# A nanobody on the helices of a YlbF family regulator

The surface this nanobody covered was mostly helical: a stretch of leucine, isoleucine and valine side chains, bordered by glutamates, a glutamine and an arginine. It belonged to a YlbF family regulator from Enterococcus, possibly a single domain of that protein.

Target sequence: MIYDEAFFEIEDQIDSLVTVIKASETCRNYQIAKQTMHQDPVAQELMRTFSEKKLDFERIEAYGAYAPDFKEKKRAMRTAKRQLDLNEQVSEYRWSETQLQRLLDELTVAISTCFSPTVKVDAGSPFFQSKSSCGGNCHARG

Starting nanobody: QVQLVETGGGLVQPGGSLRLSCTASGFTSPIYVMTWYRQAPGKQRELVAVIFVLANTANYTDSVRGRFTISRDNTKNMVYLQMNSLKPEDTAVYYCNVNFTGSWGQGTQVTVSS

Predicted structure:
Amino acid sequence: MIYDEAFFEIEDQIDSLVTVIKASETCRNYQIAKQTMHQDPVAQELMRTFSEKKLDFERIEAYGAYAPDFKEKKRAMRTAKRQLDLNEQVSEYRWSETQLQRLLDELTVAISTCFSPTVKVDAGSPFFQSKSSCGGNCHARG
Amino acid sequence: QVQLVETGGGLVQPGGSLRLSCTASGFTSPIYVMTWYRQAPGKQRELVAVIFVLANTANYTDSVRGRFTISRDNTKNMVYLQMNSLKPEDTAVYYCNVNFTGSWGQGTQVTVSS
């Protein structure tokens, strides 16, 4: 026998949680923000511009400051990145992706502890901290 | 040996409120995920609510969203379910779980009837 009744109970609970996460406000916010960013011409242009300037800099980066246009291309890349980061649709996408990723990461750690109680020590996980990595205590009351 | 003890169930009229409590003990690892499930007669146990401890985020099934609130007290390893605007279809035995343990408590009966 590879699995017992306790294992099937664990698997069923995980499946139920995944279903609830897929229907969650966190997941919906991510999907909306992703679609909104992909449909926004300004956000798309800013992403294209940054990718172009980044590639321009990467072509000469190996030669360092000796390249005649090193500072110019580095500055152009940094400027394009700043404009991209300031875009509202891009910011909303990044925020919503981060919130969803936090849930998935915590689920992954919880699954790991079901199969190996010592995994928390080896993972370099925020669980070894006295406080959550999200910057605070979750609730003062239950 | 993981132990889960649910309390706070009872008989209530439609539109009423109940607060369920769950005490968890016997864990050898930190608690990351806390859940409430329910099982109506003749049906499979279904997830009602979940709270992720580190993310401090709660999620609910569609049928209870806006009416039920899951919460926790880390200092006492307790999880709660505040149930408002109760409906007859909420009638079930309610169970808590933490970290997907394969063991269940006895549950607490919630009956919503006029």

Residues are numbered sequentially along each chain, not by an antibody convention. Every structure and every change in binding was predicted by computer, and nothing was measured at the bench.

In the starting model, the binder's CDR2 lay against target L103 and E106, while CDR3 reached in beside target Q13 and L17. The framework took part too, with binder R45 forming a salt bridge to target E9 and binder L47 resting against target S16 and V20. Each variant was built from, and compared with, the best design at the time, which we will call the parent.

## 1. F100Y

The F100Y variant's predicted grip on the target was far looser than before. Binder F100, in CDR3, had nestled among target Q13, I14, L17, L107 and A110. With tyrosine, the model found no reliable placement for the nanobody. The only addition was a hydroxyl, so this largely nonpolar pocket probably lacked either the room or a hydrogen-bond partner for it. The parent stayed.

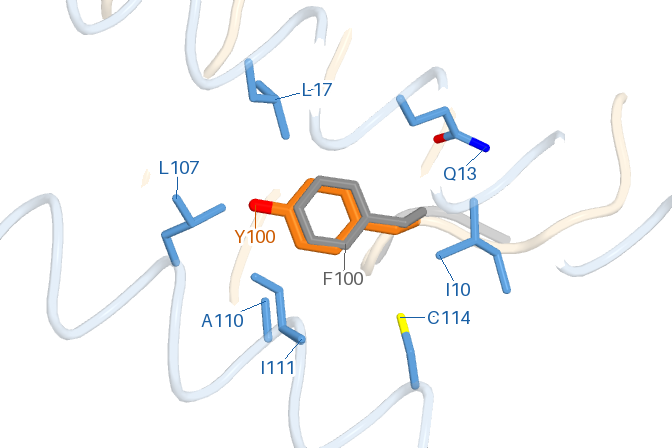
F100Y near target Q13, L17, L107 and A110, with the old side chain gray, the new one orange and target residues blue. The close-ups each come from a single predicted structure, whose polar contacts are dashed; the description keeps to bonds found in a majority of the models.

## 2. A55P and G102Y

One would have expected the A55P and G102Y variant to bind more weakly than the parent. In CDR2, binder A55 had made a backbone hydrogen bond to target E106. Proline has no amide hydrogen to donate and only brushed that glutamate, and neighboring L54 lost its bond to it as well.

In CDR3, the new tyrosine leaned on target A6, but binder N97 lost its hydrogen bond to target Q13, and binder W104 its packing against target E9. Either replacement could have been responsible, and neither was kept.

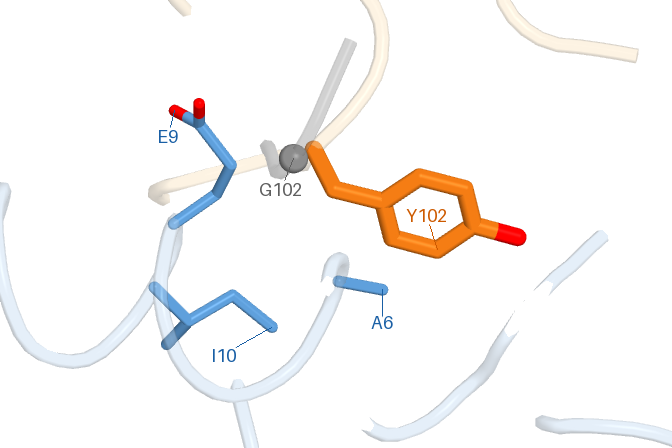
G102Y beside target A6, E9 and I10.

## 3. P30I and F52V

Against the parent, P30I with F52V likely lost on binding. Binder position 30, in CDR1, made no lasting contact either way. In CDR2, F52 had spanned target I21, L103, E106 and L107. The shorter valine no longer reached I21, and binder F100 lost touch with target L107. Poorer filling of this hydrophobic patch was a plausible cause, though P30I could have altered its own loop. Both were dropped.

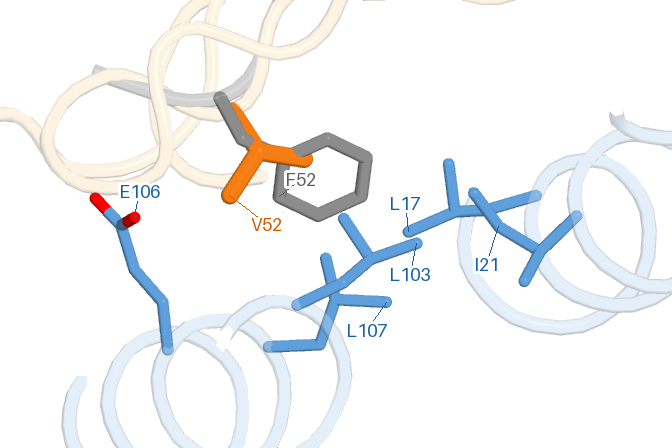
F52V with target I21, L103, E106 and L107.

## 4. F52G, L54G and T101F

Next came F52G, L54G and T101F, and the prediction was reduced binding. The glycines removed the ring of binder F52 and the leucine that had lain against target E106, and probably made CDR2 floppier. In CDR3, a bulky ring replaced T101, whose backbone had bonded to target Q13. No dependable complex emerged to separate these effects, and the parent remained.

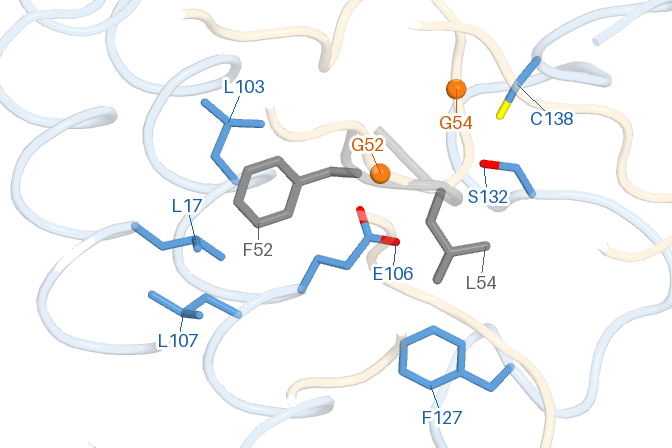
F52G and L54G, overlaid on the parent's pose, near target L17, L103, E106 and L107.

## 5. A55L and N56G

For the A55L and N56G variant, binding probably persisted about unchanged. Leucine at binder position 55 kept the backbone bond to target E106 and added contact with target R102 and L103. Its CDR2 neighbor at 56 had no stable contact before or after. The extra packing brought no net gain, and the pair was not adopted.

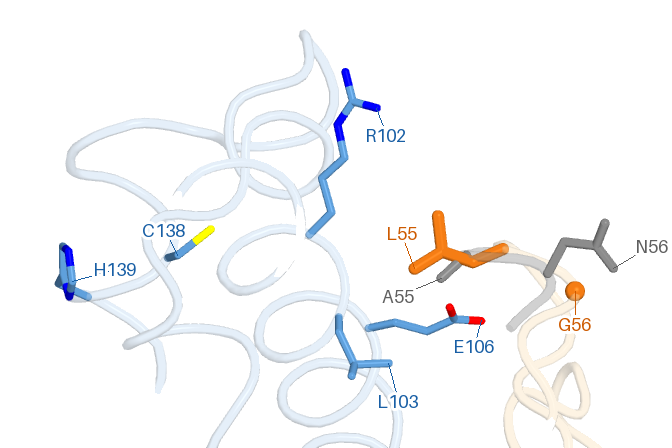
A55L and N56G near target R102, L103 and E106.

## 6. V33A, L54V and F100N

With V33A, L54V and F100N, the modelled grip was much looser than before. Binder V33, in CDR1, had only grazed target L17 and A110, while L54 had rested against target E106. Both became smaller, and asparagine brought a polar amide to the position that had filled the greasy CDR3 pocket. That mismatch was a reasonable suspect, but the model gave no trustworthy pose and the replacements came together. All were discarded.

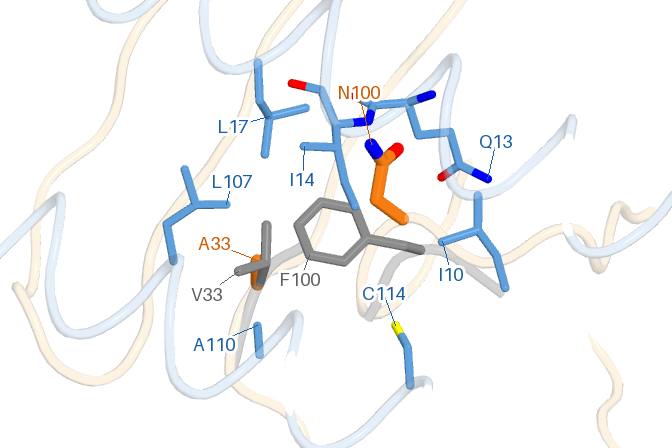
F100N and V33A, overlaid on the parent's pose, near target I14, L17, L107 and A110.

## 7. T57K and G102S

The T57K and G102S variant was expected to bind more tightly than the parent. Binder T57, in CDR2, had just skimmed target T26 and L103; lysine settled against L103, presumably using its long hydrocarbon stem. In CDR3, serine turned glycine's faint contacts with target A6 and E9 into firmer ones. Either or both may have helped, and this variant became the parent.

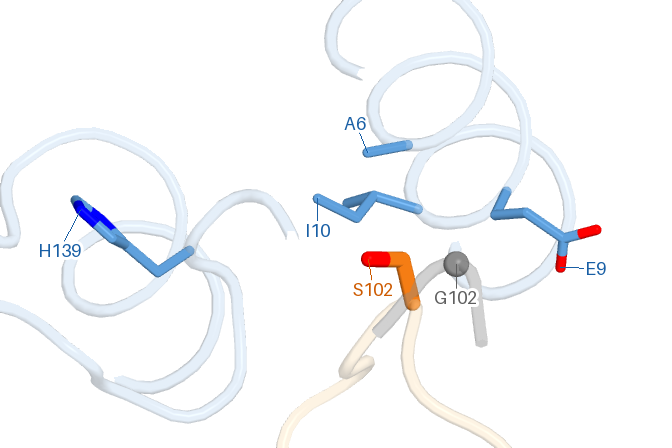
G102S beside target A6, E9 and I10.

## 8. S29F, F100L and T101G

Against the new parent, S29F with F100L and T101G likely won on binding. Binder position 29, in CDR1, met target T113 both before and after, now with a larger side chain. Leucine at binder position 100 kept target Q13, I14, L17 and L107, gave up A110, I111 and C114, and gained I10. Binder positions 100 and 101 both retained their backbone bonds to Q13.

Elsewhere, binder A55 gained contact with target R102, while binder F52 lost target L17. The contacts did not single out a cause, but the pocket apparently did not require an aromatic ring. All three replacements were carried forward.

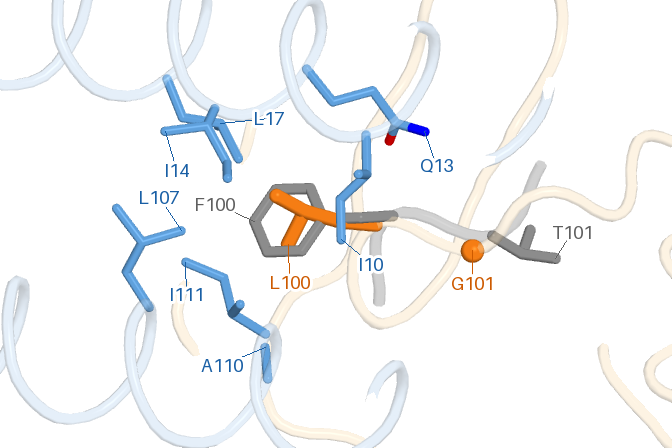
F100L and T101G with target I10, Q13, I14, L17 and L107.

## 9. F52D and K57P

For F52D with K57P, the computed verdict was sharply reduced binding. Binder F52 had covered target I21, L103 and E106, and K57 had also touched L103. Aspartate would have placed a negative charge on a hydrophobic patch beside a glutamate, while proline removed the lysine's reach and constrained CDR2. These remained inferences, since the complex could not be modelled convincingly. The parent stood.

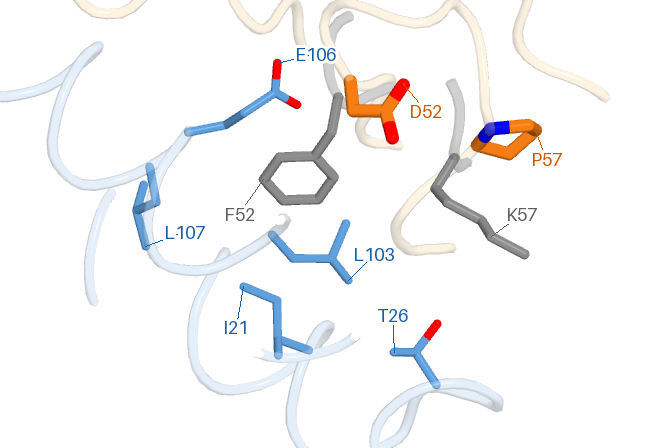
F52D and K57P, overlaid on the parent's pose, near target I21, L103 and E106.

## 10. V50Y, V53H and L100V

With V50Y, V53H and L100V, binding probably deteriorated severely. In CDR2, binder V50 had sat against target L17, and the backbone of V53 had bonded to target E106. Larger rings there might have crowded the interface, while valine at 100 might have been too short for its pocket. Without a reliable pose, the blame could not be assigned, and none was retained.

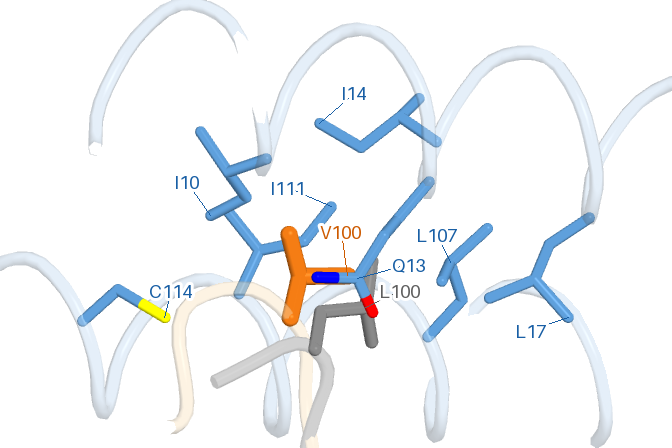
L100V, overlaid on the parent's pose, among target I10, Q13, I14, L17 and L107.

## 11. G101T

The G101T variant's predicted grip was about as tight as before. Restoring the binder's original threonine preserved the backbone bond to target Q13, although binder A55 lost contact with target R102, and binder L100 with target I10. A bond made by the backbone could plausibly accommodate either residue. The tie suggested that the gain in variant 8 owed more to S29F, F100L or both. Glycine stayed.

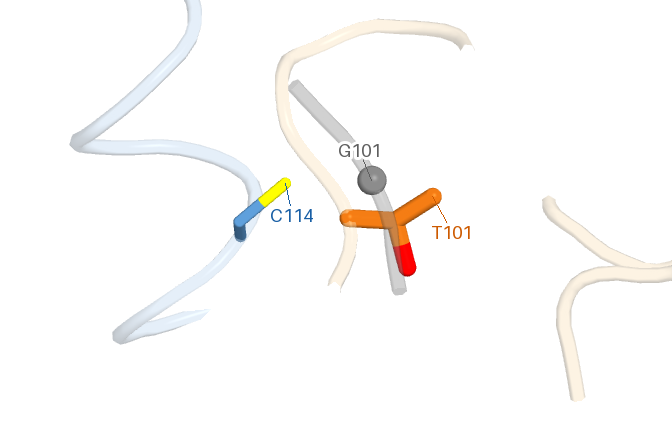
G101T with target C114.

## 12. L54H, N99V and L100F

One would have expected the L54H, N99V and L100F variant to bind far more weakly than the parent. Histidine at binder position 54 kept the backbone bonds to target R102 and E106. In CDR3, position 99 moved from target A110 to L17, and phenylalanine at 100 traded target I10 for I111.

The whole nanobody shifted: its V33 gained target E106, but its Y32 lost A110 and its W104 lost Q13. Phenylalanine had been accommodated in earlier parents, so the ring alone was an unconvincing explanation. The set was dropped.

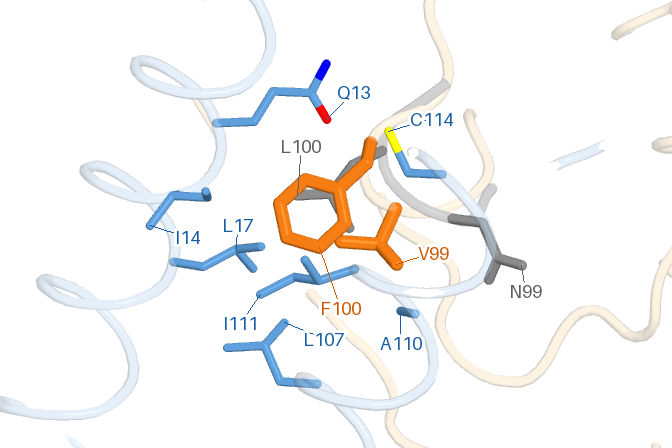
L100F and N99V, with the parent overlaid on the new pose, near target Q13, L17, A110 and I111.

## 13. F52H

Against the parent, F52H likely lost on binding by a wide margin. Histidine offered a smaller, more polar ring where binder F52 had covered target I21, L103 and E106, and no credible pose resulted. This lone replacement suggested that the patch needed hydrophobic bulk, in keeping with the variants carrying valine, glycine or aspartate here. Phenylalanine stayed.

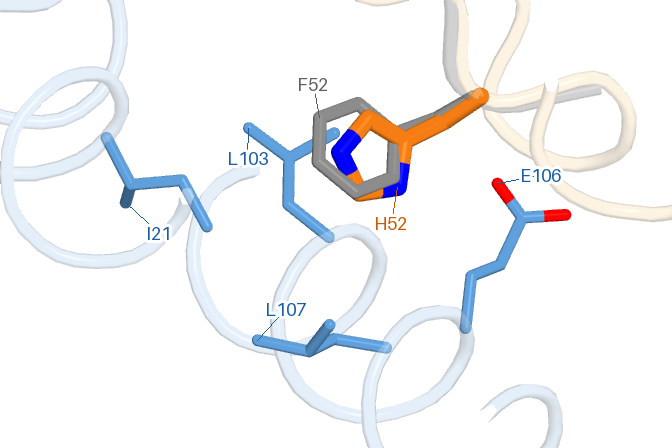
F52H, overlaid on the parent's pose, near target I21, L103, E106 and L107.

## 14. N59L

For N59L, the prediction was enhanced binding. Binder N59, in CDR2, had touched only target V20. Leucine kept that contact and extended to target I21 and S24, while binder Y32 gained contact with target E106. Exchanging an amide for a similarly sized hydrocarbon probably suited this nonpolar stretch of helix. The variant became the parent.

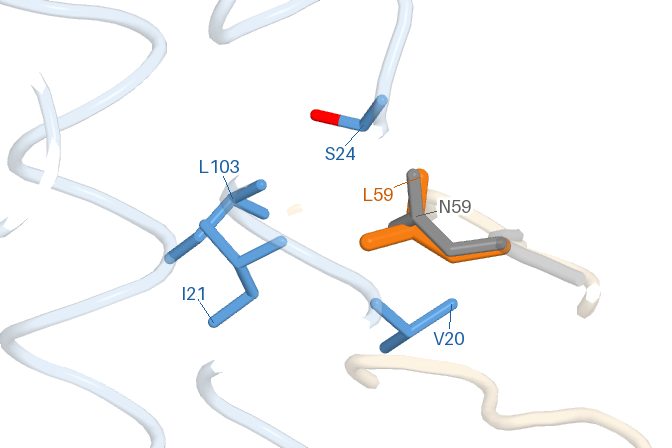
N59L with target V20, I21 and S24.

## 15. P30H, Y32S and A55K

With P30H, Y32S and A55K, binding probably deteriorated greatly. Binder position 30 again stayed clear of the target. In CDR1, Y32 had lain across target E106, V109, A110 and T113, and serine held none of these contacts. Lysine at binder position 55 touched target R102 and E106, but brought its positive charge close to the arginine's.

Binder F29 also lost target T113, and the backbone bonds from binder V53 to target E106 and from binder L54 to target R102 disappeared. Lost packing and charge repulsion were both plausible causes. None of the replacements was kept.

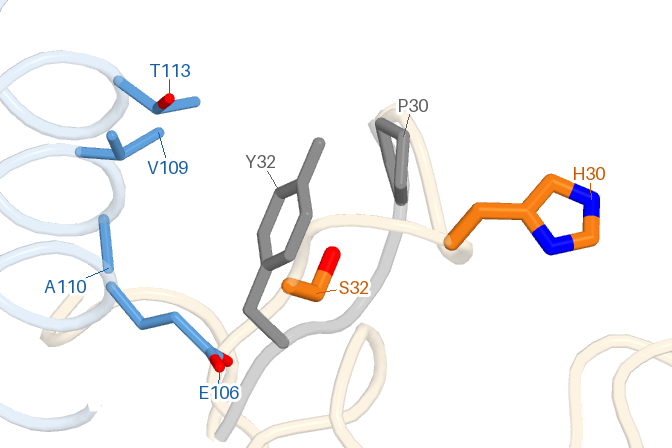
Y32S and P30H near target E106, V109, A110 and T113.

## What the predictions favored

The best design was variant 14, carrying S29F, T57K, N59L, F100L, T101G and G102S. Its interface was modelled with confidence, and it was predicted to bind far better than the starting nanobody.

Final nanobody: QVQLVETGGGLVQPGGSLRLSCTASGFTFPIYVMTWYRQAPGKQRELVAVIFVLANKALYTDSVRGRFTISRDNTKNMVYLQMNSLKPEDTAVYYCNVNLGSSWGQGTQVTVSS

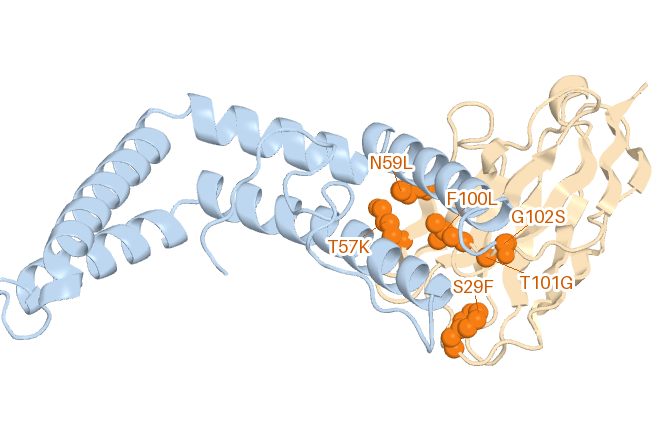
The final complex, with the target pale blue, the binder pale orange and side chains that differ from the start as orange spheres.

The predictions favored hydrophobic side chains on the target's nonpolar core. That meant phenylalanine at binder position 52 over target I21 and L103, and leucine at 59 against target V20 and I21, the only gain traced to a single replacement. At binder position 100, they favored leucine or phenylalanine among target I14, L17 and L107. The best design also had binder Y32 and F29 near target T113, K57 against target L103 and a small serine at 102, though their separate contributions were not established.

Around that core, the favored designs kept backbone hydrogen bonds from binder residues 53 to 55 to target E106, and from 100 and 101 to target Q13. Binder R45 and W104 supplied polar partners for target E9.

The clearest things to avoid, by these predictions, were added polarity at binder positions 52 and 100, as with histidine and tyrosine respectively. Combined replacements gave more tentative warnings against shrinking the side chain at 32 or 52, going smaller than leucine at 100, and placing proline or a positive charge at 55.